The target is the twitching motility protein PilT from Eubacteriales.

Target sequence: MVGIICGQKGKGKTKFLLEQANEAAEKSNGSVVYLDKSSKHMFELNNKIRLINMKEYPIDSYDGVVGFISGLLSGNHDIDNVFFDNFLKVAGVEDDTSKISDFISVLDKVGGSDVKFTVCICLDKSELPDDVLDKITVAC

Starting nanobody, numbered sequentially along its chain: QLQLVESGGGLVQAGGSMRLSCAASGTSLIYGMGWHRQAPGKQRELVAKIISGEPDYDDSVKGRFTISRDNTKNTVYLQMNSLKVEDTAVYYCAAIVGPGIYLLYWGQGTQVTVSS

In silico complex, binder last:
Amino acid sequence: MVGIICGQKGKGKTKFLLEQANEAAEKSNGSVVYLDKSSKHMFELNNKIRLINMKEYPIDSYDGVVGFISGLLSGNHDIDNVFFDNFLKVAGVEDDTSKISDFISVLDKVGGSDVKFTVCICLDKSELPDDVLDKITVAC
Amino acid sequence: QLQLVESGGGLVQAGGSMRLSCAASGTSLIYGMGWHRQAPGKQRELVAKIISGEPDYDDSVKGRFTISRDNTKNTVYLQMNSLKVEDTAVYYCAAIVGPGIYLLYWGQGTQVTVSS
Repeated sequence: MVGIICGQKGKGKTKFLLEQANEAAEKSNGSVVYLDKSSKHMFELNNKIRLINMKEYPIDSYDGVVGFISGLLSGNHDIDNVFFDNFLKVAGVEDDTSKISDFISVLDKVGGSDVKFTVCICLDKSELPDDVLDKITVAC
Repeated sequence: QLQLVESGGGLVQAGGSMRLSCAASGTSLIYGMGWHRQAPGKQRELVAKIISGEPDYDDSVKGRFTISRDNTKNTVYLQMNSLKVEDTAVYYCAAIVGPGIYLLYWGQGTQVTVSS
């Protein structure tokens, strides 16, 4: 299951993502993971949330990100929510928005019914592929 | 596991000063330290943090509060000057363990009460 928070740079997407992550941590019986390219938001997150700074790992490709997420979920079956900030940069797809549909589909498949992904995409709703529009939960 | 021991809270008159301390023990992998507060009927909010010697403050306390850290003792301080009644809250020490997988730890909290 995948939810999208979208909007142009500076439109408050990270605030919505942090709020949803903290709410999930309060309600979750499992583990919550927050993926970002920095650790600066760690003080704003519930202490049940595990933050991973993707910048600290040699991950610079779409296939690398997919492998990382698959390994993360395989290693901990208790993960029920993954929050994904800076999606375009972390996934290495900033230059090709057509890959957004493919990546969302992969996340949905990898997570199945057991893991919810919430992803921040730095694009306006009108710039997103049509086939992901029904997954938008917040348009900034 | 990481232990956070807070001290320095209490009662102070408006316009006064107070210094909070928090000592961390149990690991040497402390990435950053900070302070949150929770006023009656409000949600916990970040007051100040310090990472790699770089302080950052909530707008409501800039110019009045100073955070500092003694890395040799793994101790963080919050110097609070020009205190206002609205600064009344439970103040929580916070520490981030990292790098790798980052985890946030809390202290027990210490009450700060600013009387008019």

All structures and binding effects described here are computed predictions, not measurements.

## Variant 1

Problem: In the binder, Leu29 has no steady target contact, Tyr31 packs against and hydrogen-bonds to target Ser39, and Leu103 rests on target Arg50. What is the expected outcome of L29F, Y31L and L103R against the starting reference?

Solution: Binding is likely comparable, so the reference stays. Phe29 and Leu31 make no lasting contact, while Arg103 lies against target Arg50 despite their shared positive charge.

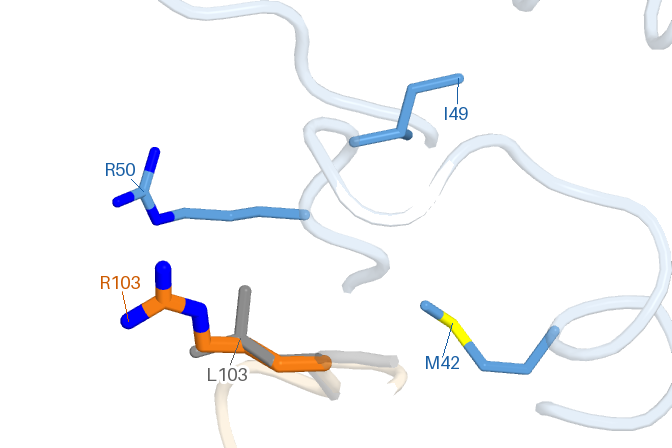
L103R near target Met42, Ile49 and Arg50, with the old side chain gray, the new one orange and target residues blue. Throughout, dashed lines are the polar contacts of just the one model drawn; only those that persist from model to model count as bonds in the text.

## Variant 2

Problem: What does L103R alone, replacing the CDR3 leucine beside target Arg50, do to the strength of the complex?

Solution: Nothing notable is predicted, and the reference stands. Arg103 keeps the packing, perhaps offsetting charge repulsion, while binder Lys49 loses its hydrogen bond to the target's Lys40 backbone.

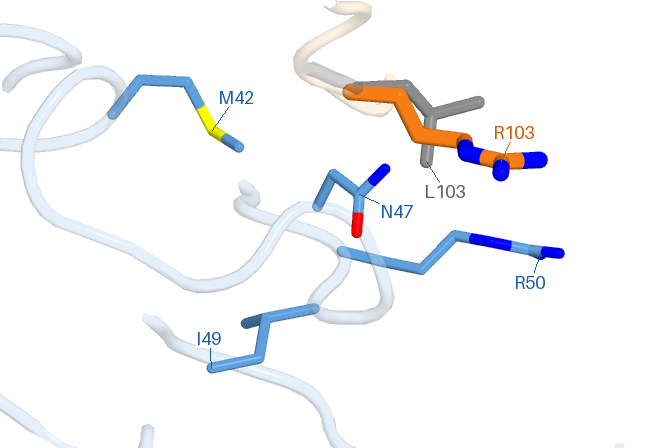
L103R with target Met42, Asn47, Ile49 and Arg50.

## Variant 3

Problem: CDR2 Lys49 touches target Phe43 and bonds to the Lys40 backbone, while binder Leu103 meets target Arg50. Is K49Y with L103R better, worse or the same?

Solution: Better, by prediction, and this becomes the reference. Tyr49 packs against target Phe43, Arg103 stays against target Arg50, and binder Leu104 gains contact with target Met42. Since L103R alone is neutral, the tyrosine probably supplies the gain, its ring suiting an aromatic neighbour.

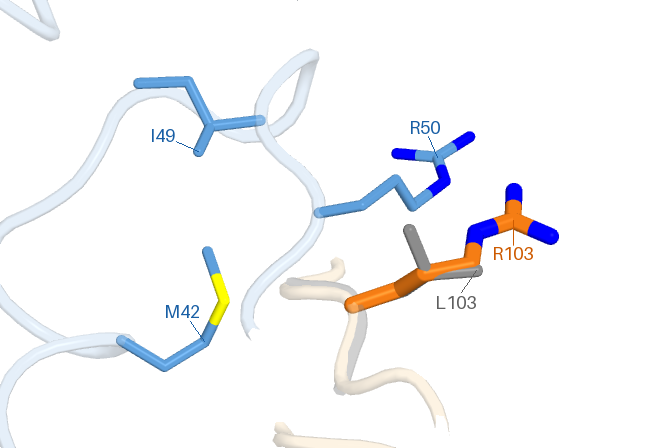
L103R beside target Met42, Ile49 and Arg50.

## Variant 4

Problem: Gly32 in CDR1 only grazes target Phe43. How is G32Y expected to compare with the reference?

Solution: Binding is likely much impaired. The variant has no reliably modelled pose, so contacts offer no explanation, though a ring may simply not fit where glycine sits.

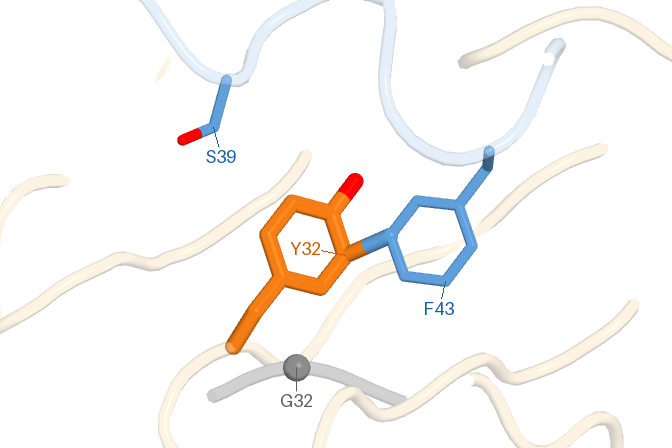
G32Y with target Ser39 and Phe43.

## Variant 5

Problem: Binder Ile51 touches target Lys40 and Phe43, and binder Ile96 touches Met42 and Phe43. Binder Tyr102 contacts target Ser39, Met42, Leu51 and Glu56, hydrogen-bonding to Glu56. What do I51Y, I96P and Y102V do to the complex?

Solution: They are predicted to weaken it. Tyr51 lies along target Ser38 to Lys40, away from Phe43, and Pro96 adds contact with target Ser39. Val102 keeps a backbone bond with target Leu51 but loses Glu56. That loss may matter, although no change is isolated.

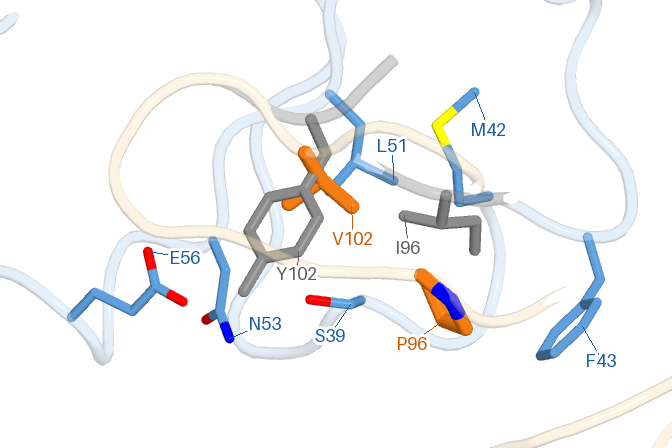
Y102V and I96P among target Ser39, Met42, Phe43, Leu51, Asn53 and Glu56.

## Variant 6

Problem: Ile96 in CDR3 sits against target Met42 and Phe43. Is I96A better, worse or the same for binding?

Solution: It is predicted to be better and becomes the reference. Ala96 retains only Phe43, and binder Arg103 gains a hydrogen bond to the target's Asn47 backbone. A smaller side chain may let the loop settle more comfortably.

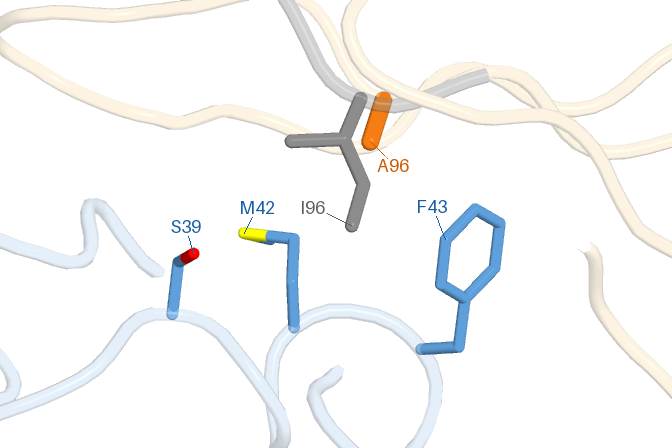
I96A with target Ser39, Met42 and Phe43.

## Variant 7

Problem: Binder Tyr31 packs against target Ser39 and hydrogen-bonds to it. What outcome is expected from Y31L alone?

Solution: Binding is likely impaired. Leu31 holds no steady contact, suggesting that the tyrosine's reach and hydroxyl are useful in this reference.

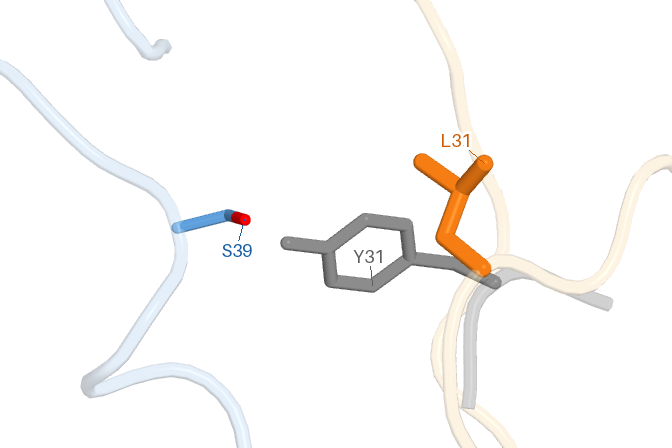
Y31L near target Ser39.

## Variant 8

Problem: Binder Tyr31 bonds to target Ser39, Tyr102 bonds to target Leu51 and Glu56, and Leu104 touches target Phe43 and Asn47. What do Y31S, Y102F and L104Y do to the complex?

Solution: They greatly weaken it in the prediction, leaving no dependable pose. Removing the Tyr102 hydroxyl or crowding position 104 could contribute, but the effects cannot be separated.

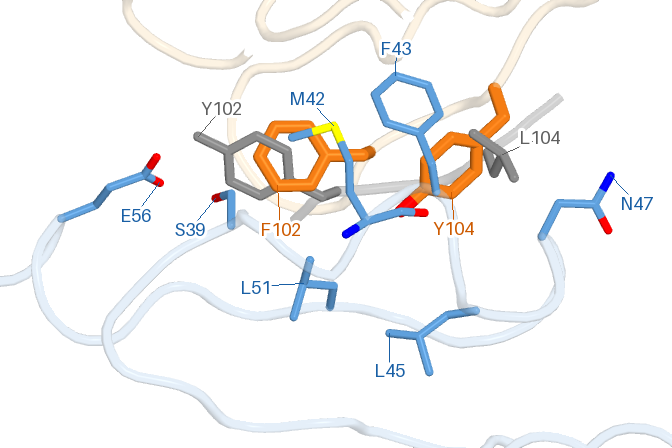
Y102F and L104Y among target Ser39, Met42, Phe43, Leu45, Asn47, Leu51 and Glu56.

## Variant 9

Problem: Binder Ala94 touches target Phe43, while Arg103 meets target Arg50 and bonds to the Asn47 backbone. Is A94M with R103Y better, worse or the same?

Solution: Predicted binding is worse. Both new residues keep their packing partners, but the Asn47 bond disappears and binder His36 stops packing against Phe43. Either the lost bond or crowding by methionine might be responsible.

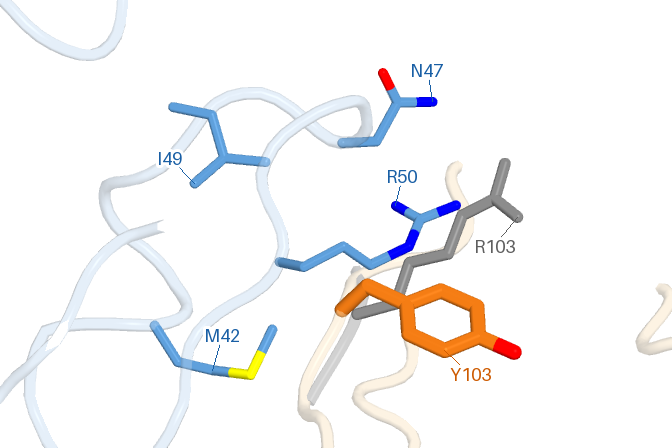
R103Y with target Met42, Asn47, Ile49 and Arg50.

## Variant 10

Problem: The backbone of binder Gly100 hydrogen-bonds to target Glu56, and Leu104 lies against target Phe43 and Asn47. What is expected of G100A with L104K?

Solution: Binding is likely severely impaired, and no trustworthy pose emerges. The loop may need glycine's flexibility, or a charged lysine may be poorly tolerated beside Phe43.

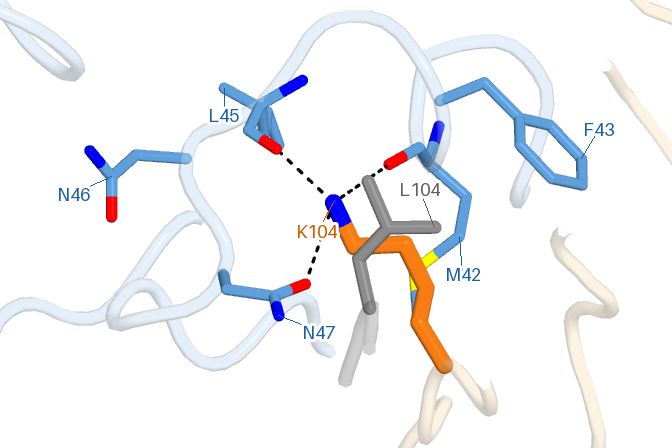
L104K near target Met42, Phe43, Leu45, Asn46 and Asn47.

## Variant 11

Problem: Binder Gly32 and Pro99 just brush target Phe43 and Glu56, respectively. What do G32V and P99N do to the strength of the complex?

Solution: They are predicted to weaken it sharply, with the binder's placement uncertain. As with G32Y, position 32 may lack room, though P99N could also contribute.

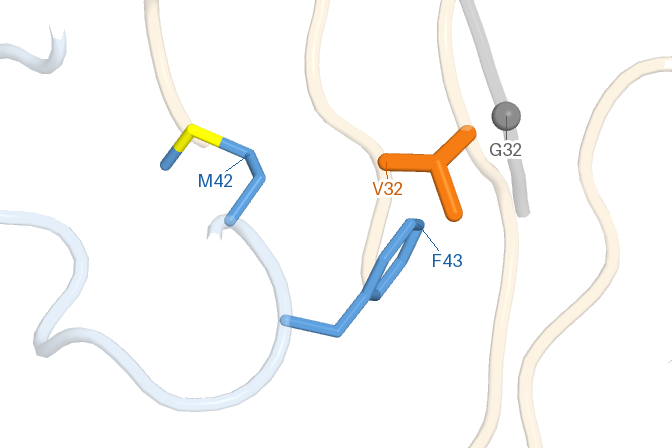
G32V near target Met42 and Phe43, with the variant laid onto the earlier design's pose.

## Variant 12

Problem: Val97 in CDR3 makes no lasting target contact. Is V97A better, worse or the same?

Solution: Far worse, by prediction. Ala97 also stays clear of the target, and binder Arg103 loses its bond to target Asn47. Contacts hardly explain so large a drop, but valine may support the loop's shape from within.

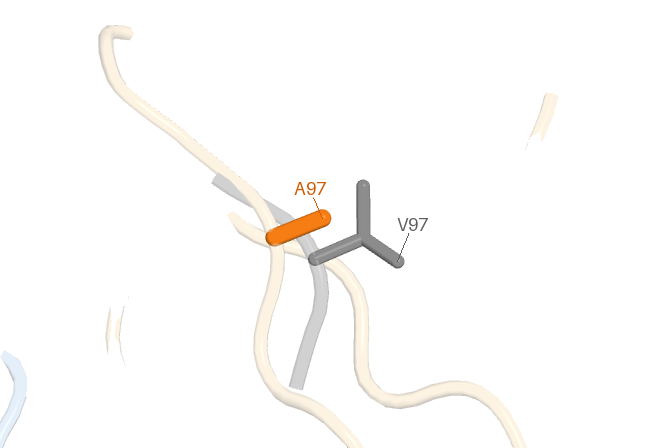
V97A, with no target residue close enough to draw.

## Variant 13

Problem: Binder Tyr31 bonds to target Ser39, Pro99 skims target Glu56, and Arg103 contacts target Asn47 and Arg50. What is the expected outcome of Y31L, P99Y and R103L?

Solution: Binding is likely improved, and all three changes enter the reference. Leu31 and Tyr99 only graze Ser39 and Glu56, respectively. Leu103 keeps the Arg50 packing, shedding both the like charge and the Asn47 bond. The earlier single changes at 31 and 103 make P99Y a plausible contributor, but it is never isolated, and the contacts do not clearly explain the gain.

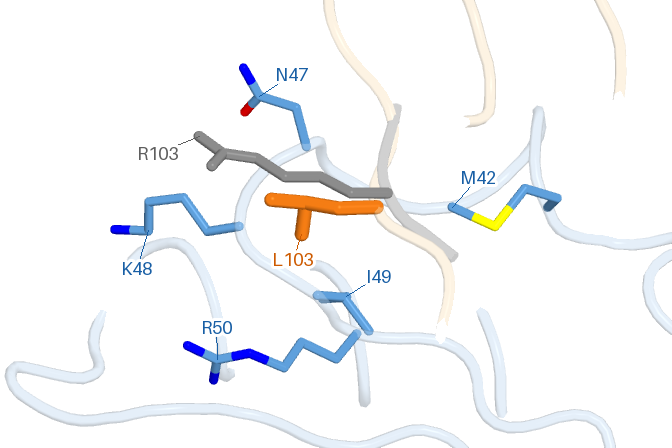
R103L with target Met42, Asn47, Lys48, Ile49 and Arg50.

## Variant 14

Problem: In CDR1, Leu31 lightly touches target Ser39, while Met33 and Gly34 brush target Phe43. What do L31V, M33Q and G34A do to the complex?

Solution: The modelled complex is much weaker and lacks a reliable pose. Added polarity at 33 or bulk at 34 might disturb the binder surface around Phe43, but the cause is unresolved.

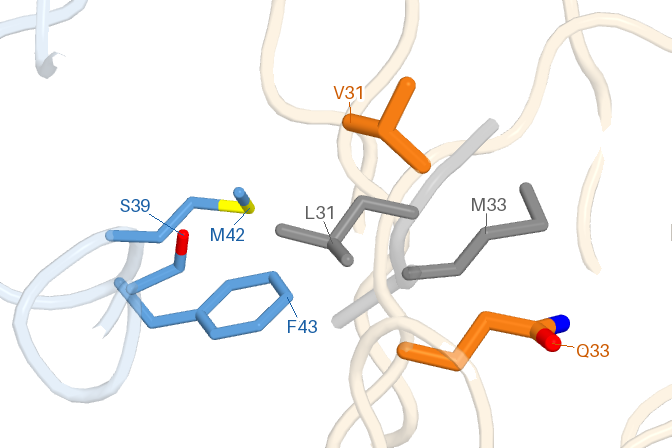
L31V and M33Q near target Ser39, Met42 and Phe43.

## Variant 15

Problem: Binder Leu31 scarcely reaches target Ser39. Is L31F better, worse or the same?

Solution: It is predicted to be worse. Phe31 and binder Tyr102 now pack against Ser39, but binder His36 loses its packing with target Phe43, and Tyr49 loses a bond it makes in the reference to the target's Lys40 backbone. The ring may gain its contact by nudging the binder off more valuable ones.

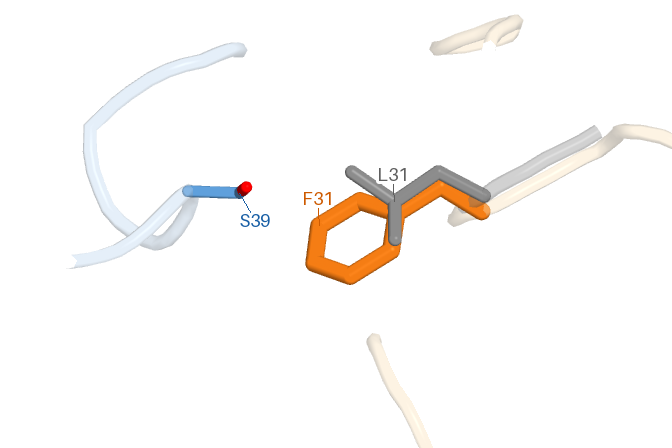
L31F beside target Ser39.

## Variant 16

Problem: Binder Ala96 rests against target Phe43. How is A96Y expected to affect binding?

Solution: Binding is likely greatly impaired, with no convincing pose. Alanine also outperforms isoleucine here, so limited space is a reasonable inference.

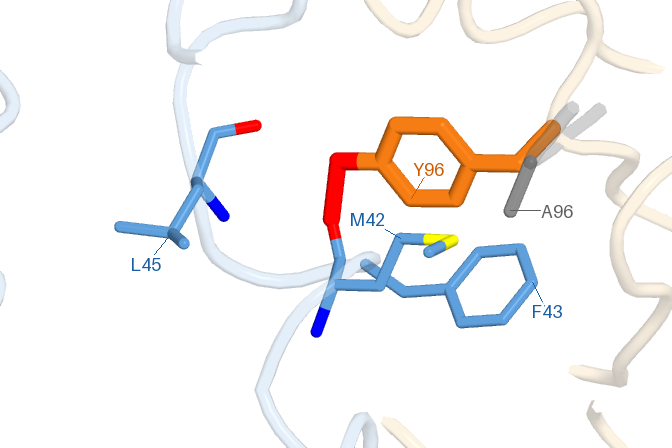
A96Y with target Met42, Phe43 and Leu45.

## Variant 17

Problem: Binder Leu31 grazes target Ser39, Tyr49 contacts target Lys40 and Phe43, and Leu103 meets target Arg50. What do L31G, Y49K and L103R do to the complex?

Solution: They are predicted to weaken it. Gly31 has no steady contact, although Lys49 adds a salt bridge to target Glu44 and Arg103 bonds to the target's Asn47 backbone. These gains may not repay the loss of the ring at 49, the trimming of 31 or the like charge beside Arg50.

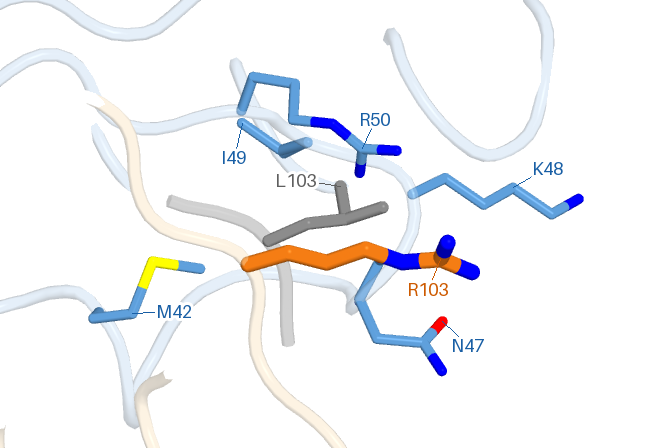
L103R near target Met42, Asn47, Lys48, Ile49 and Arg50.

## What the predictions favor

The best design is variant 13, which carries Y31L, K49Y, I96A and P99Y. It is predicted to bind far better than the start, with moderate confidence in its modelled interface.

Final sequence: QLQLVESGGGLVQAGGSMRLSCAASGTSLILGMGWHRQAPGKQRELVAYIISGEPDYDDSVKGRFTISRDNTKNTVYLQMNSLKVEDTAVYYCAAAVGYGIYLLYWGQGTQVTVSS

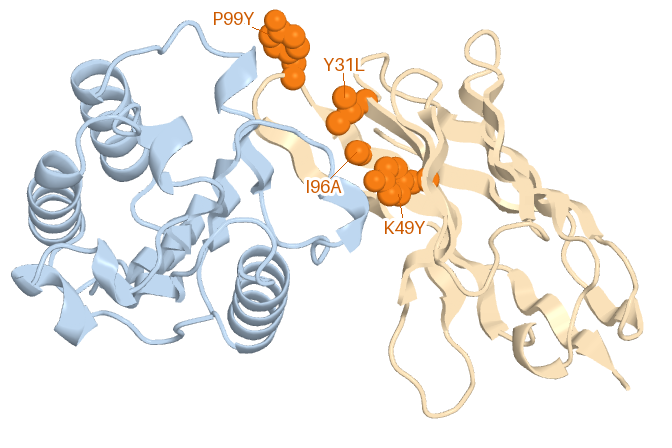
The whole final complex, with the target pale blue, the binder pale orange and side chains that differ from the start as orange spheres.

The predictions favor a binder that surrounds target Phe43 with His36, Leu46, Tyr49, Ile51, Ala94, Ala96 and Leu104. This largely nonpolar cradle does best with an aromatic residue at 49 and a small one at 96. His36 and Tyr49 add hydrogen bonds to the target backbone, while Leu104 and Trp106 cover target Asn47.

CDR3 also runs along the target strand from Arg50 to Asn53. Binder Gly100 and Tyr102 pair with its backbone and bond to target Glu56, while Ile101 and Leu103 provide nonpolar packing against target Arg50. Arginine is tolerated at 103 but brings no predicted gain alone.

The predictions favor keeping binder Gly32 and Val97 despite their scant target contact, and avoiding bulk at 32 and 96 or phenylalanine at 31. Less certainly, because the evidence comes from combined changes, they favor leaving binder Met33, Gly34, Ala94, Gly100, Tyr102 and Leu104 in place.